# Shaping a nanobody against a phage antirepressor domain

A phenylalanine stands beside a leucine on a helix of our target, the phage antirepressor N-terminal domain-containing protein from Escherichia coli. The site runs from these nonpolar side chains across to neighbouring strands. Nothing here has been made or tested: structures and binding effects alike are computed.

Target sequence: MNSIAILEAVNTSYVPFNGQQIITAMAAGVAYVAMKPIVENLGMSWSTQQTKLMKQISKFNCVHMNMVAADGKLRKLLCLPLEKLSGWLFSINPEKVRA

Starting nanobody: QVQLVETGGGLVQPGGSLKLSCAASGSISSFFLTGWYRQAPGKQRELVATMFFGGITFSEDSVKGRFTISRDNAKNTVYLQMNSLKPEDTAVYYCNAIRLGKGVDHYWGQGTQVTVSS

Predicted complex (target, then binder):
Amino acid sequence: MNSIAILEAVNTSYVPFNGQQIITAMAAGVAYVAMKPIVENLGMSWSTQQTKLMKQISKFNCVHMNMVAADGKLRKLLCLPLEKLSGWLFSINPEKVRA
Amino acid sequence: QVQLVETGGGLVQPGGSLKLSCAASGSISSFFLTGWYRQAPGKQRELVATMFFGGITFSEDSVKGRFTISRDNAKNTVYLQMNSLKPEDTAVYYCNAIRLGKGVDHYWGQGTQVTVSS
């Protein structure tokens, strides 16, 4: 099943890390993290990793999160629950992230 | 390299409490994720709790309301407060940290034994 859930954020936070804003959101009592800033922080291609994640939706419980950004604009972001983030990071081959 | 050392394990009666400490040899403020895992005899290692560097936490369902992950950046230490302990909590507890830099760096402690028994 390749369909991805679309959730509406209740709370959104922007947390600076390594010169980038990491975005977190809550939905239905679960904390989620937007993946694009993390992938870019690692120096990896977002288009490549987005394609991979869309093939692994059920493994990582990926969702599209609708949220209002700090500028007041609506964003749709590919997110993982915090519970799955460490598992995704364990799956990364370290050599793919070297600059 | 960062080294992690767990302390605070021991033997405790059901209903008791323990506070585990994970001392890091470097600044913990740079860790992207920190967490506690446990492994009971004959079982696979499982996530117990994790903390995002911004302070948001996750705890697995079986420990929600009983275990709390926290940190003290000044002491370079991550904690697991374990309350209302049950025999099923008996395991070796491992501290884990993840740093993002040029790659993903994973650090593990050697573990501390927690035994919950009469």
């Amino acid at each position: 099943m390749n369909s991805i859930a679309i959730l509406e954020a209740v709370n959104t936070s922007y947390v600076p890390f390594n010169g980038q804003q990491i975005i977190t959101a809550m939905a239905a009592g679960v904390a989620y993290v937007a993946m694009k800033p993390i992938v870019e922080n690692l120096g990896m291609s977002w288009s490549t990793q987005q394609t991979k994640l869309m093939k692994q939706i059920s493994k990582f419980n990926c969702v599209h999160m609708n949220m209002v950004a700090a500028d007041g604009k609506l964003r749709k972001l590919l997110c993982l629950p915090l519970e799955k983030l460490s598992g995704w990071l364990f799956s990364i081959n370290p050599e793919k992230v070297r600059a | 390299q960062v080294q992690l050392v767990e302390t605070g394990g021991g033997l405790v009666q059901p209903g008791g409490s323990l506070k585990l400490s994970c001392a890091a040899s470097g600044s913990i403020s740079s860790f992207f994720l920190t967490g506690w895992y446990r492994q009971a005899p004959g079982k696979q290692r499982e996530l117990v709790a994790t903390m995002f560097f911004g302070g948001i936490t996750f705890s697995e369902d079986s420990v929600k309301g009983r275990f709390t992950i926290s940190r003290d950046n000044a002491k370079n230490t991550v904690y697991l407060q374990m309350n209302s302990l049950k025999p099923e909590d008996t395991a070796v507890y491992y501290c884990n940290a993840i740093r993002l830099g040029k790659g993903v760096d994973h650090y593990w402690g050697q573990g501390t034994q927690v035994t919950v028994s009469s």

Numbering is sequential along each chain. Each round mutates the nanobody's parent sequence, meaning the best design so far.

## Round 1

What verdict would you give K102P with V104P?

Prediction: Unfavourable; binding goes down.

In CDR3, K102 grazes target V97 and R98, while P102 grazes target L42. P104 keeps valine's contacts with target L42, L89 and I92. Proline restricts a loop's backbone, but the contacts do not explain the loss. The parent stays.

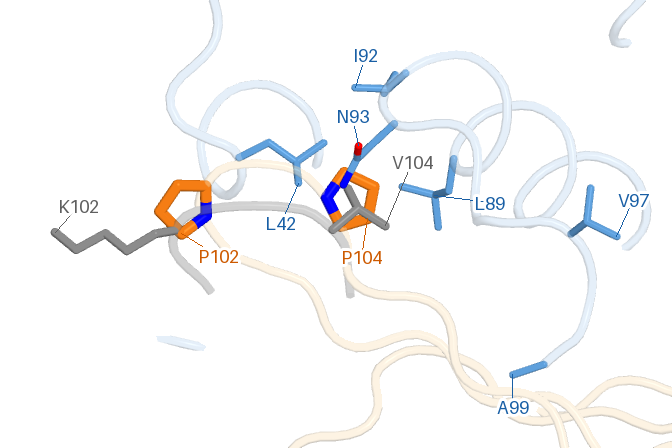
V104P and K102P by target L42, L89 and I92, with old side chains gray, new ones orange and target residues blue. Dashes in these pictures mark polar contacts in a single prediction; the text counts only contacts that most of the models share.

## Round 2

What happens to binding in the L33V, L100V variant?

Prediction: It likely drops sharply.

CDR1's L33 rests against target L85 and S86; valine only skims S86 and L89. In CDR3, V100 keeps target L42 but loses F17 and a backbone hydrogen bond to N18. The pose shifts, perhaps because valine is too short at one or both positions. Neither mutation is kept.

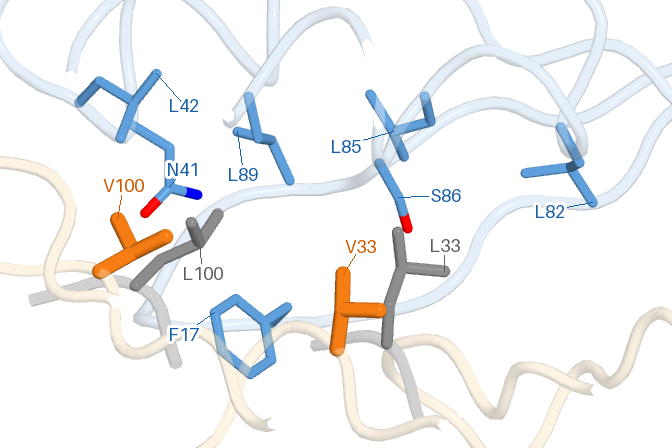
L100V and L33V with target F17, L42, L85 and S86.

## Round 3

Should you prioritize F32L?

Prediction: No particular reason; binding is about unchanged.

In CDR1, leucine keeps target F17 and I38 but gives up L85 and L89. New contacts, binder F52 with target L85 and binder L100 with target N41, may compensate. F32 stays.

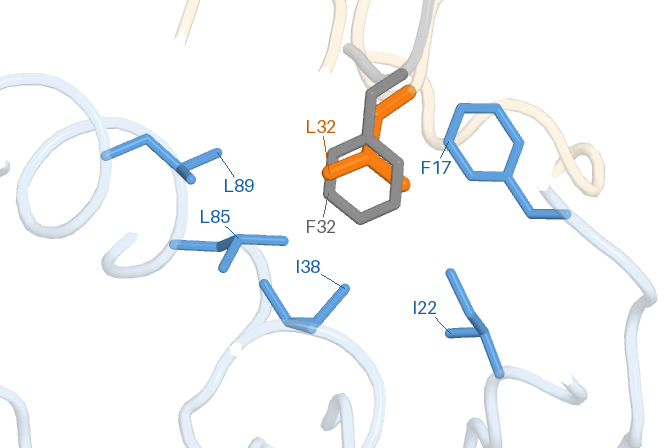
F32L among target F17, I38, L85 and L89.

## Round 4

How would you judge F52L?

Prediction: Favourable; binding goes up.

CDR2's F52 touches target I22, T24, V33 and L82. Leucine retains only L82, while binder F32 picks up target I22. Fewer contacts do not explain a gain, though removing the ring may let its neighbours settle. F52L joins the parent sequence.

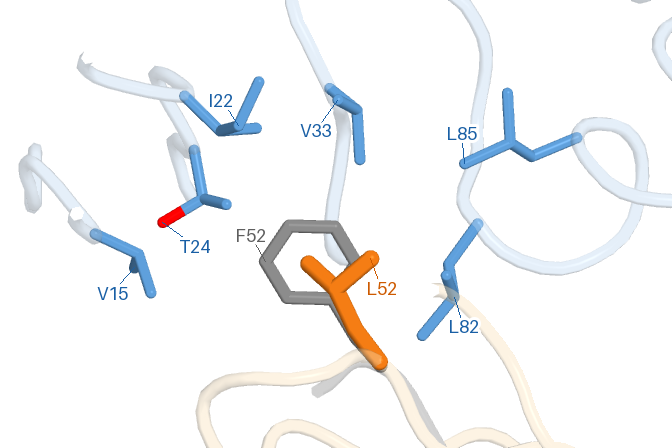
F52L near target I22, T24, V33 and L82.

## Round 5

What happens to binding with H106Y?

Prediction: It likely stays put.

CDR3's H106 lies against target L89, F90 and K96. Tyrosine adds N93, V97 and a hydrogen bond to the L89 backbone. Binder V104 loses target L89, possibly offsetting this wider reach. The parent is unchanged.

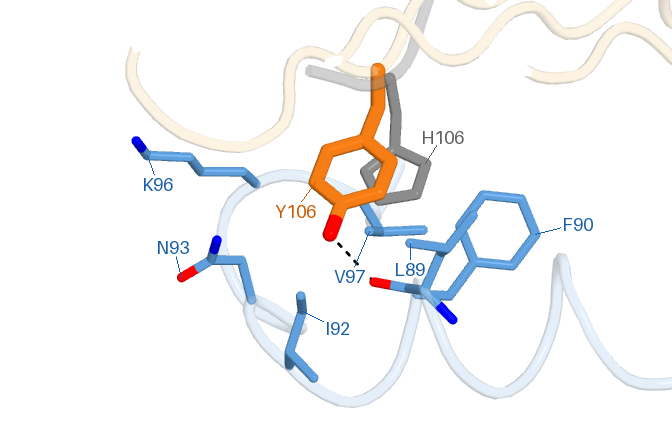
H106Y beside target L89, F90, N93 and K96.

## Round 6

Is F58K with H106Y worth prioritizing?

Prediction: Yes; binding rises.

CDR2's F58 touches target L82 and E83. Lysine keeps only E83, whose negative charge may suit it, although no salt bridge appears. Y106 now hydrogen-bonds to the backbones of target L89 and N93. Since H106Y alone is neutral, F58K probably matters, by itself or through the pairing. Both are carried forward.

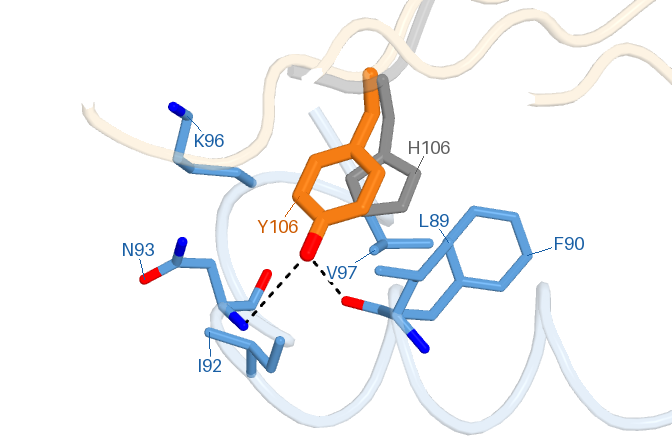
H106Y with target L89, F90, N93 and V97.

## Round 7

What is your verdict on T34V?

Prediction: Neutral; binding is flat.

Neither residue at this CDR1 position holds a steady target contact, so trading a hydroxyl for a methyl plausibly matters little. T34 remains.

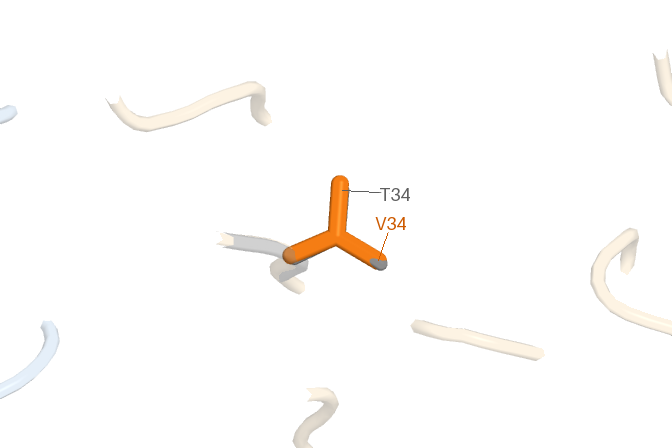
T34V, with no target residue close enough to draw.

## Round 8

How does binding respond to L33F with F53L?

Prediction: It likely falls steeply.

In the parent, CDR1's L33 meets target L85 and S86, and CDR2's F53 covers target V15, P16, F17 and I22. The variant cannot be placed reliably, so crowding at 33 and lost coverage at 53 are only possibilities. Both are dropped.

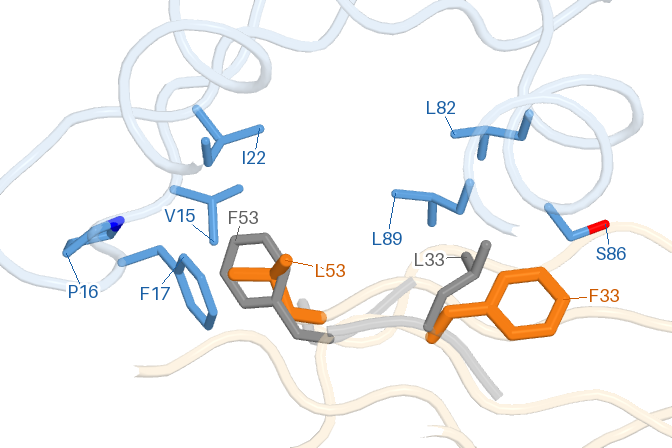
F53L and L33F with target V15, F17, I22 and S86.

## Round 9

Should F31V with D105E be a priority?

Prediction: No particular reason; binding barely changes.

CDR1 position 31 just brushes target F17 with either side chain. CDR3's D105 grazes target K96, and glutamate makes no lasting contact. Both positions seem peripheral in this parent, which is retained.

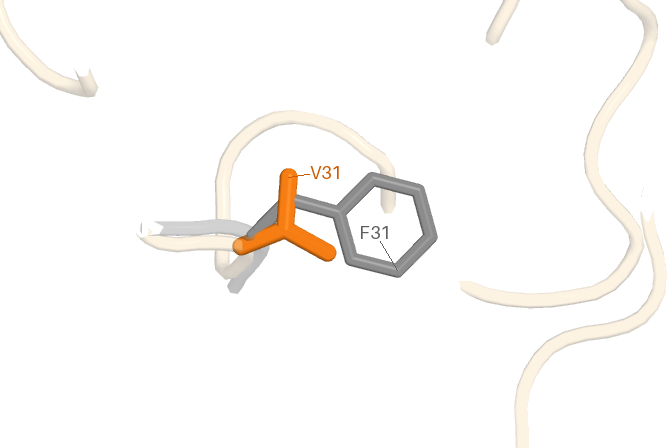
F31V, with no target residue near enough to show.

## Round 10

What verdict fits F31I with N96L?

Prediction: Strongly unfavourable; binding goes far down.

The parent's F31 skims target F17, and its CDR3 N96 leans on target F90. The variant has no dependable pose to inspect. Position 31 tolerates valine, so suspicion falls on N96L, though it is not tested alone. The parent stands.

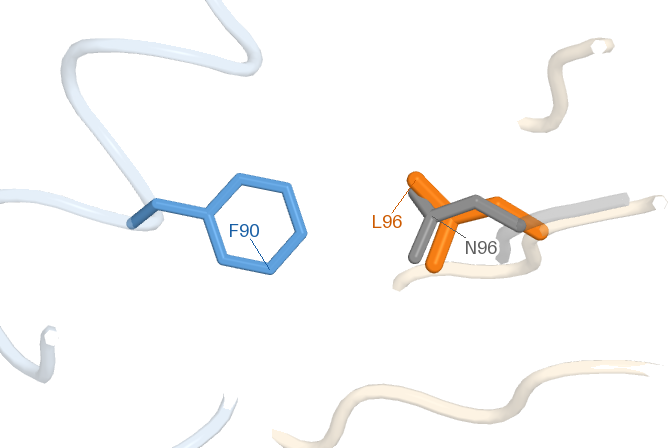
N96L next to target F90.

## Round 11

What happens to binding in the K58V, Y106F variant?

Prediction: It likely goes down.

V58 trades target E83 for L82. Lacking tyrosine's hydroxyl, F106 loses both hydrogen bonds to the target backbone, along with contacts to K96 and V97. Either loss of polar character could be responsible. K58 and Y106 stay.

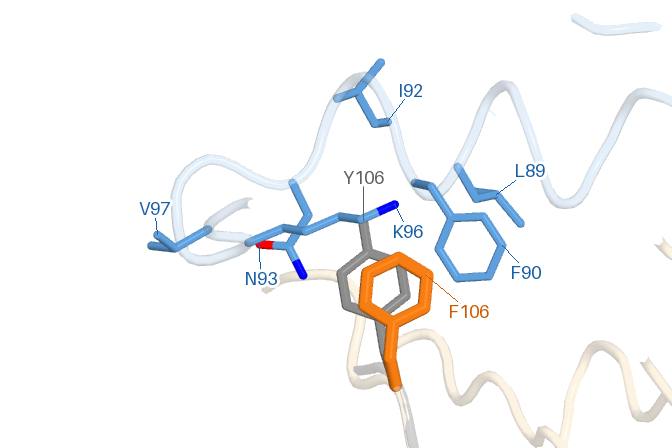
Y106F against target L89, F90 and N93.

## Round 12

Should you prioritize F32I with T57D?

Prediction: No; binding falls.

I32 keeps target F17 and I38 but loses I22, L85 and L89. In CDR2, position 57 only grazes target L82 either way. Leucine is tolerated at 32 in round 3, so isoleucine's branching near the backbone, or the new charge at 57, may matter more than the missing ring. Neither is kept.

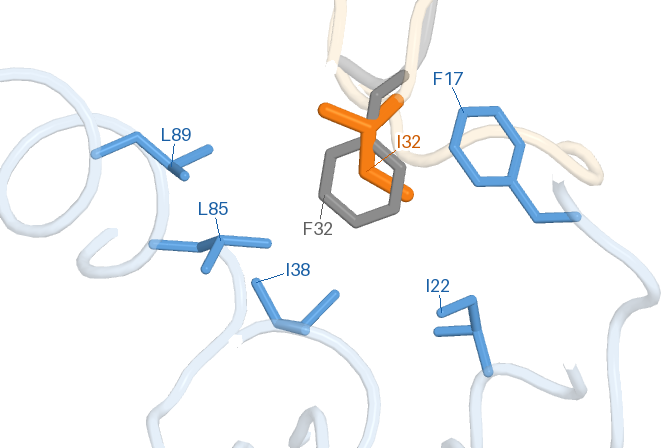
F32I amid target F17, I22, I38 and L89.

## Round 13

How would you rate G101P?

Prediction: Unfavourable; binding goes down.

CDR3's G101 brushes target N41. Proline has no steady contact, and binder N96 loses target F90. The rigid ring may distort the loop, so G101 remains.

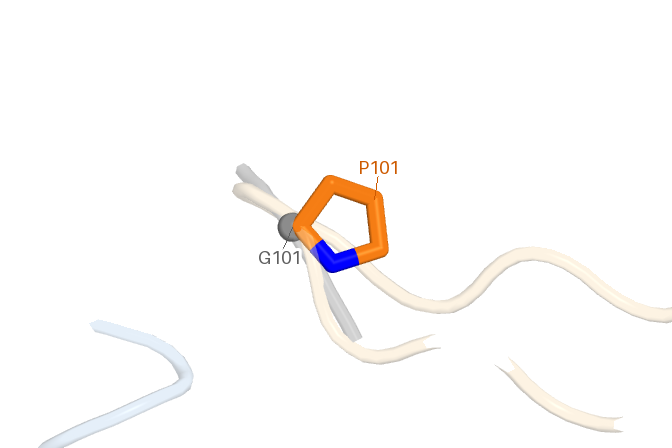
G101P, with no target residue within drawing range.

## Round 14

What does T50I with G101R do to binding?

Prediction: It likely stays put.

In CDR2, isoleucine meets target L82 just as threonine does. R101 loses glycine's light touch on target N41. Its tolerance suggests that round 13 reflects proline's constraint rather than a need for glycine. The parent carries on.

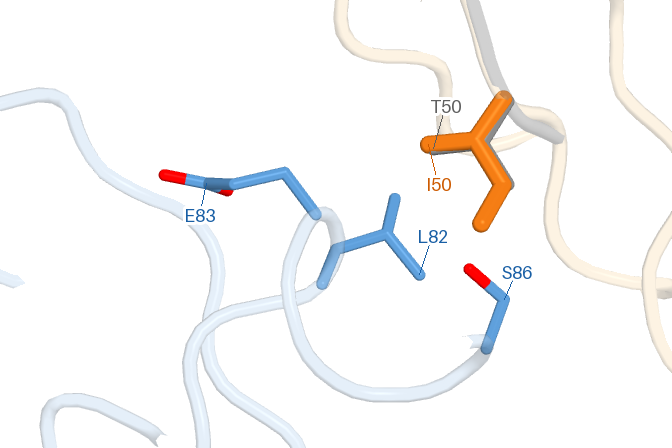
T50I near target L82, E83 and S86.

## Round 15

Would you prioritize G54A with V104P?

Prediction: Yes; binding rises.

CDR2's G54 has no steady contact, whereas alanine's methyl reaches target V15. In this parent V104 touches only target L42, and proline adds I92. Binder L100 gains target N41 but loses its hydrogen bond to N18. Both mutations add nonpolar contact, neither is isolated, and both are kept. Round 1's loss may therefore reflect K102P or the different parent.

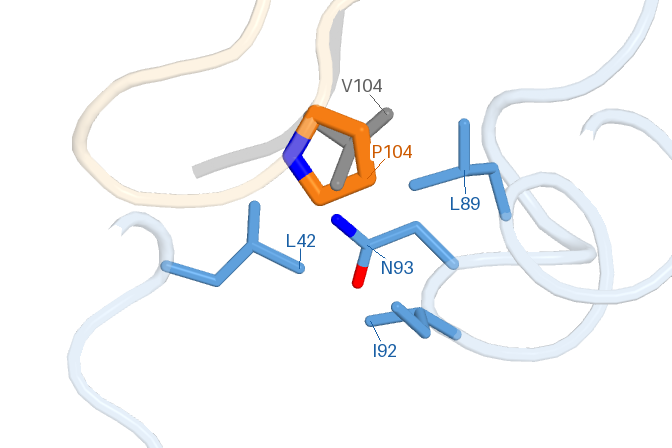
V104P beside target L42, L89 and I92.

## Round 16

What verdict would you give F53Q with P104A?

Prediction: Very unfavourable; binding drops a long way.

Polar Q53 keeps target F17 but loses V15 and I22. Small A104 loses target I92 and hardly reaches L42. Binder D105's salt bridge to target K96 also goes. Weaker nonpolar packing at either position could explain this, and both mutations are discarded.

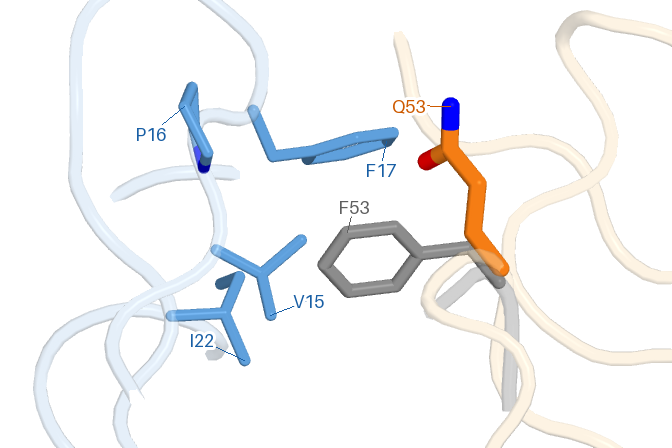
F53Q by target V15, F17 and I22.

## Round 17

What happens to binding with L100F and Y106Q?

Prediction: It likely plunges.

The parent's L100 fits against target F17, N41 and L42, while Y106 spans target L89, F90, N93, K96 and V97. No trustworthy pose emerges for the variant. Extra bulk at 100 or the lost ring at 106 may be the cause. The parent holds.

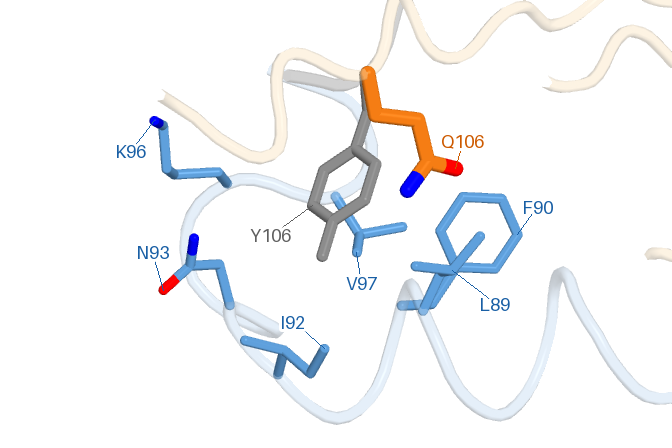
Y106Q, overlaid on the parent's pose, with target L89, F90 and N93.

## Round 18

Should you prioritize L52V?

Prediction: No; binding falls sharply.

Valine still touches target L82, but other contacts disappear: framework Y37 with target F90, framework L47 with target E83, and the salt bridge from binder D105 to target K96. Perhaps leucine's size and shape seat the nanobody better than either a ring or a short branch. L52 stays.

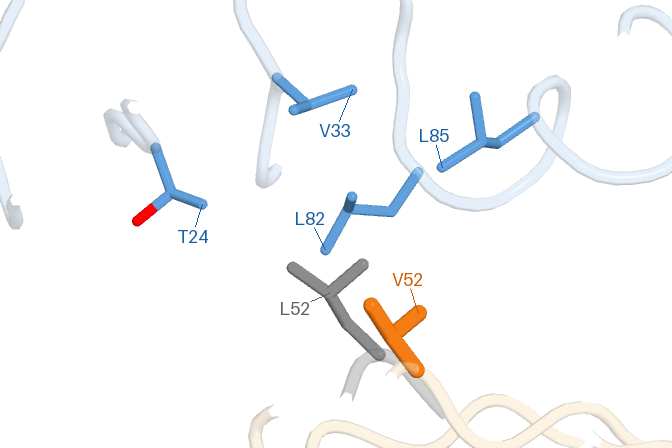
L52V near target T24, V33, L82 and L85.

## What this target wants

The best design comes from round 15 and carries F52L, G54A, F58K, V104P and H106Y. Its modelled interface is confident, and it is predicted to bind far better than the start.

Final nanobody: QVQLVETGGGLVQPGGSLKLSCAASGSISSFFLTGWYRQAPGKQRELVATMLFAGITKSEDSVKGRFTISRDNAKNTVYLQMNSLKPEDTAVYYCNAIRLGKGPDYYWGQGTQVTVSS

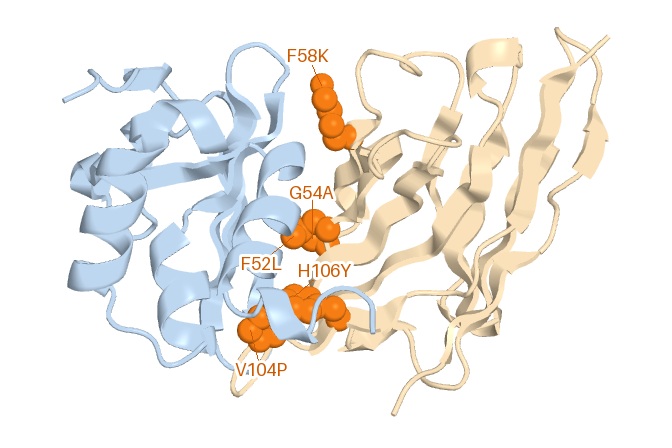
The final complex, with the target pale blue, the binder pale orange and side chains that differ from the start as orange spheres.

The predictions favor a largely nonpolar face. Binder F32, F53 and L100 surround target F17, and L33 covers target L85 and S86. Leucine is the best residue tried at 52, against target L82. A54 and P104, favored as a pair, reach target V15 and target L42 and I92, respectively. Binder Y37, N96, I98, Y106 and W108 gather around target F90.

They also favor a few polar partners: binder K58 beside target E83, together with Y106 hydrogen-bonding to the target backbone. The final model adds binder D105 paired with target K96 and binder Y37 bonded to target S86.

The clearest mutations to avoid are valine at 52 and proline at 101. Evidence from paired mutations also argues against resizing L33 or L100, removing the ring at 53, or putting leucine at 96. Throughout, the predictions favor a well-fitted side chain over one that merely touches more of the target.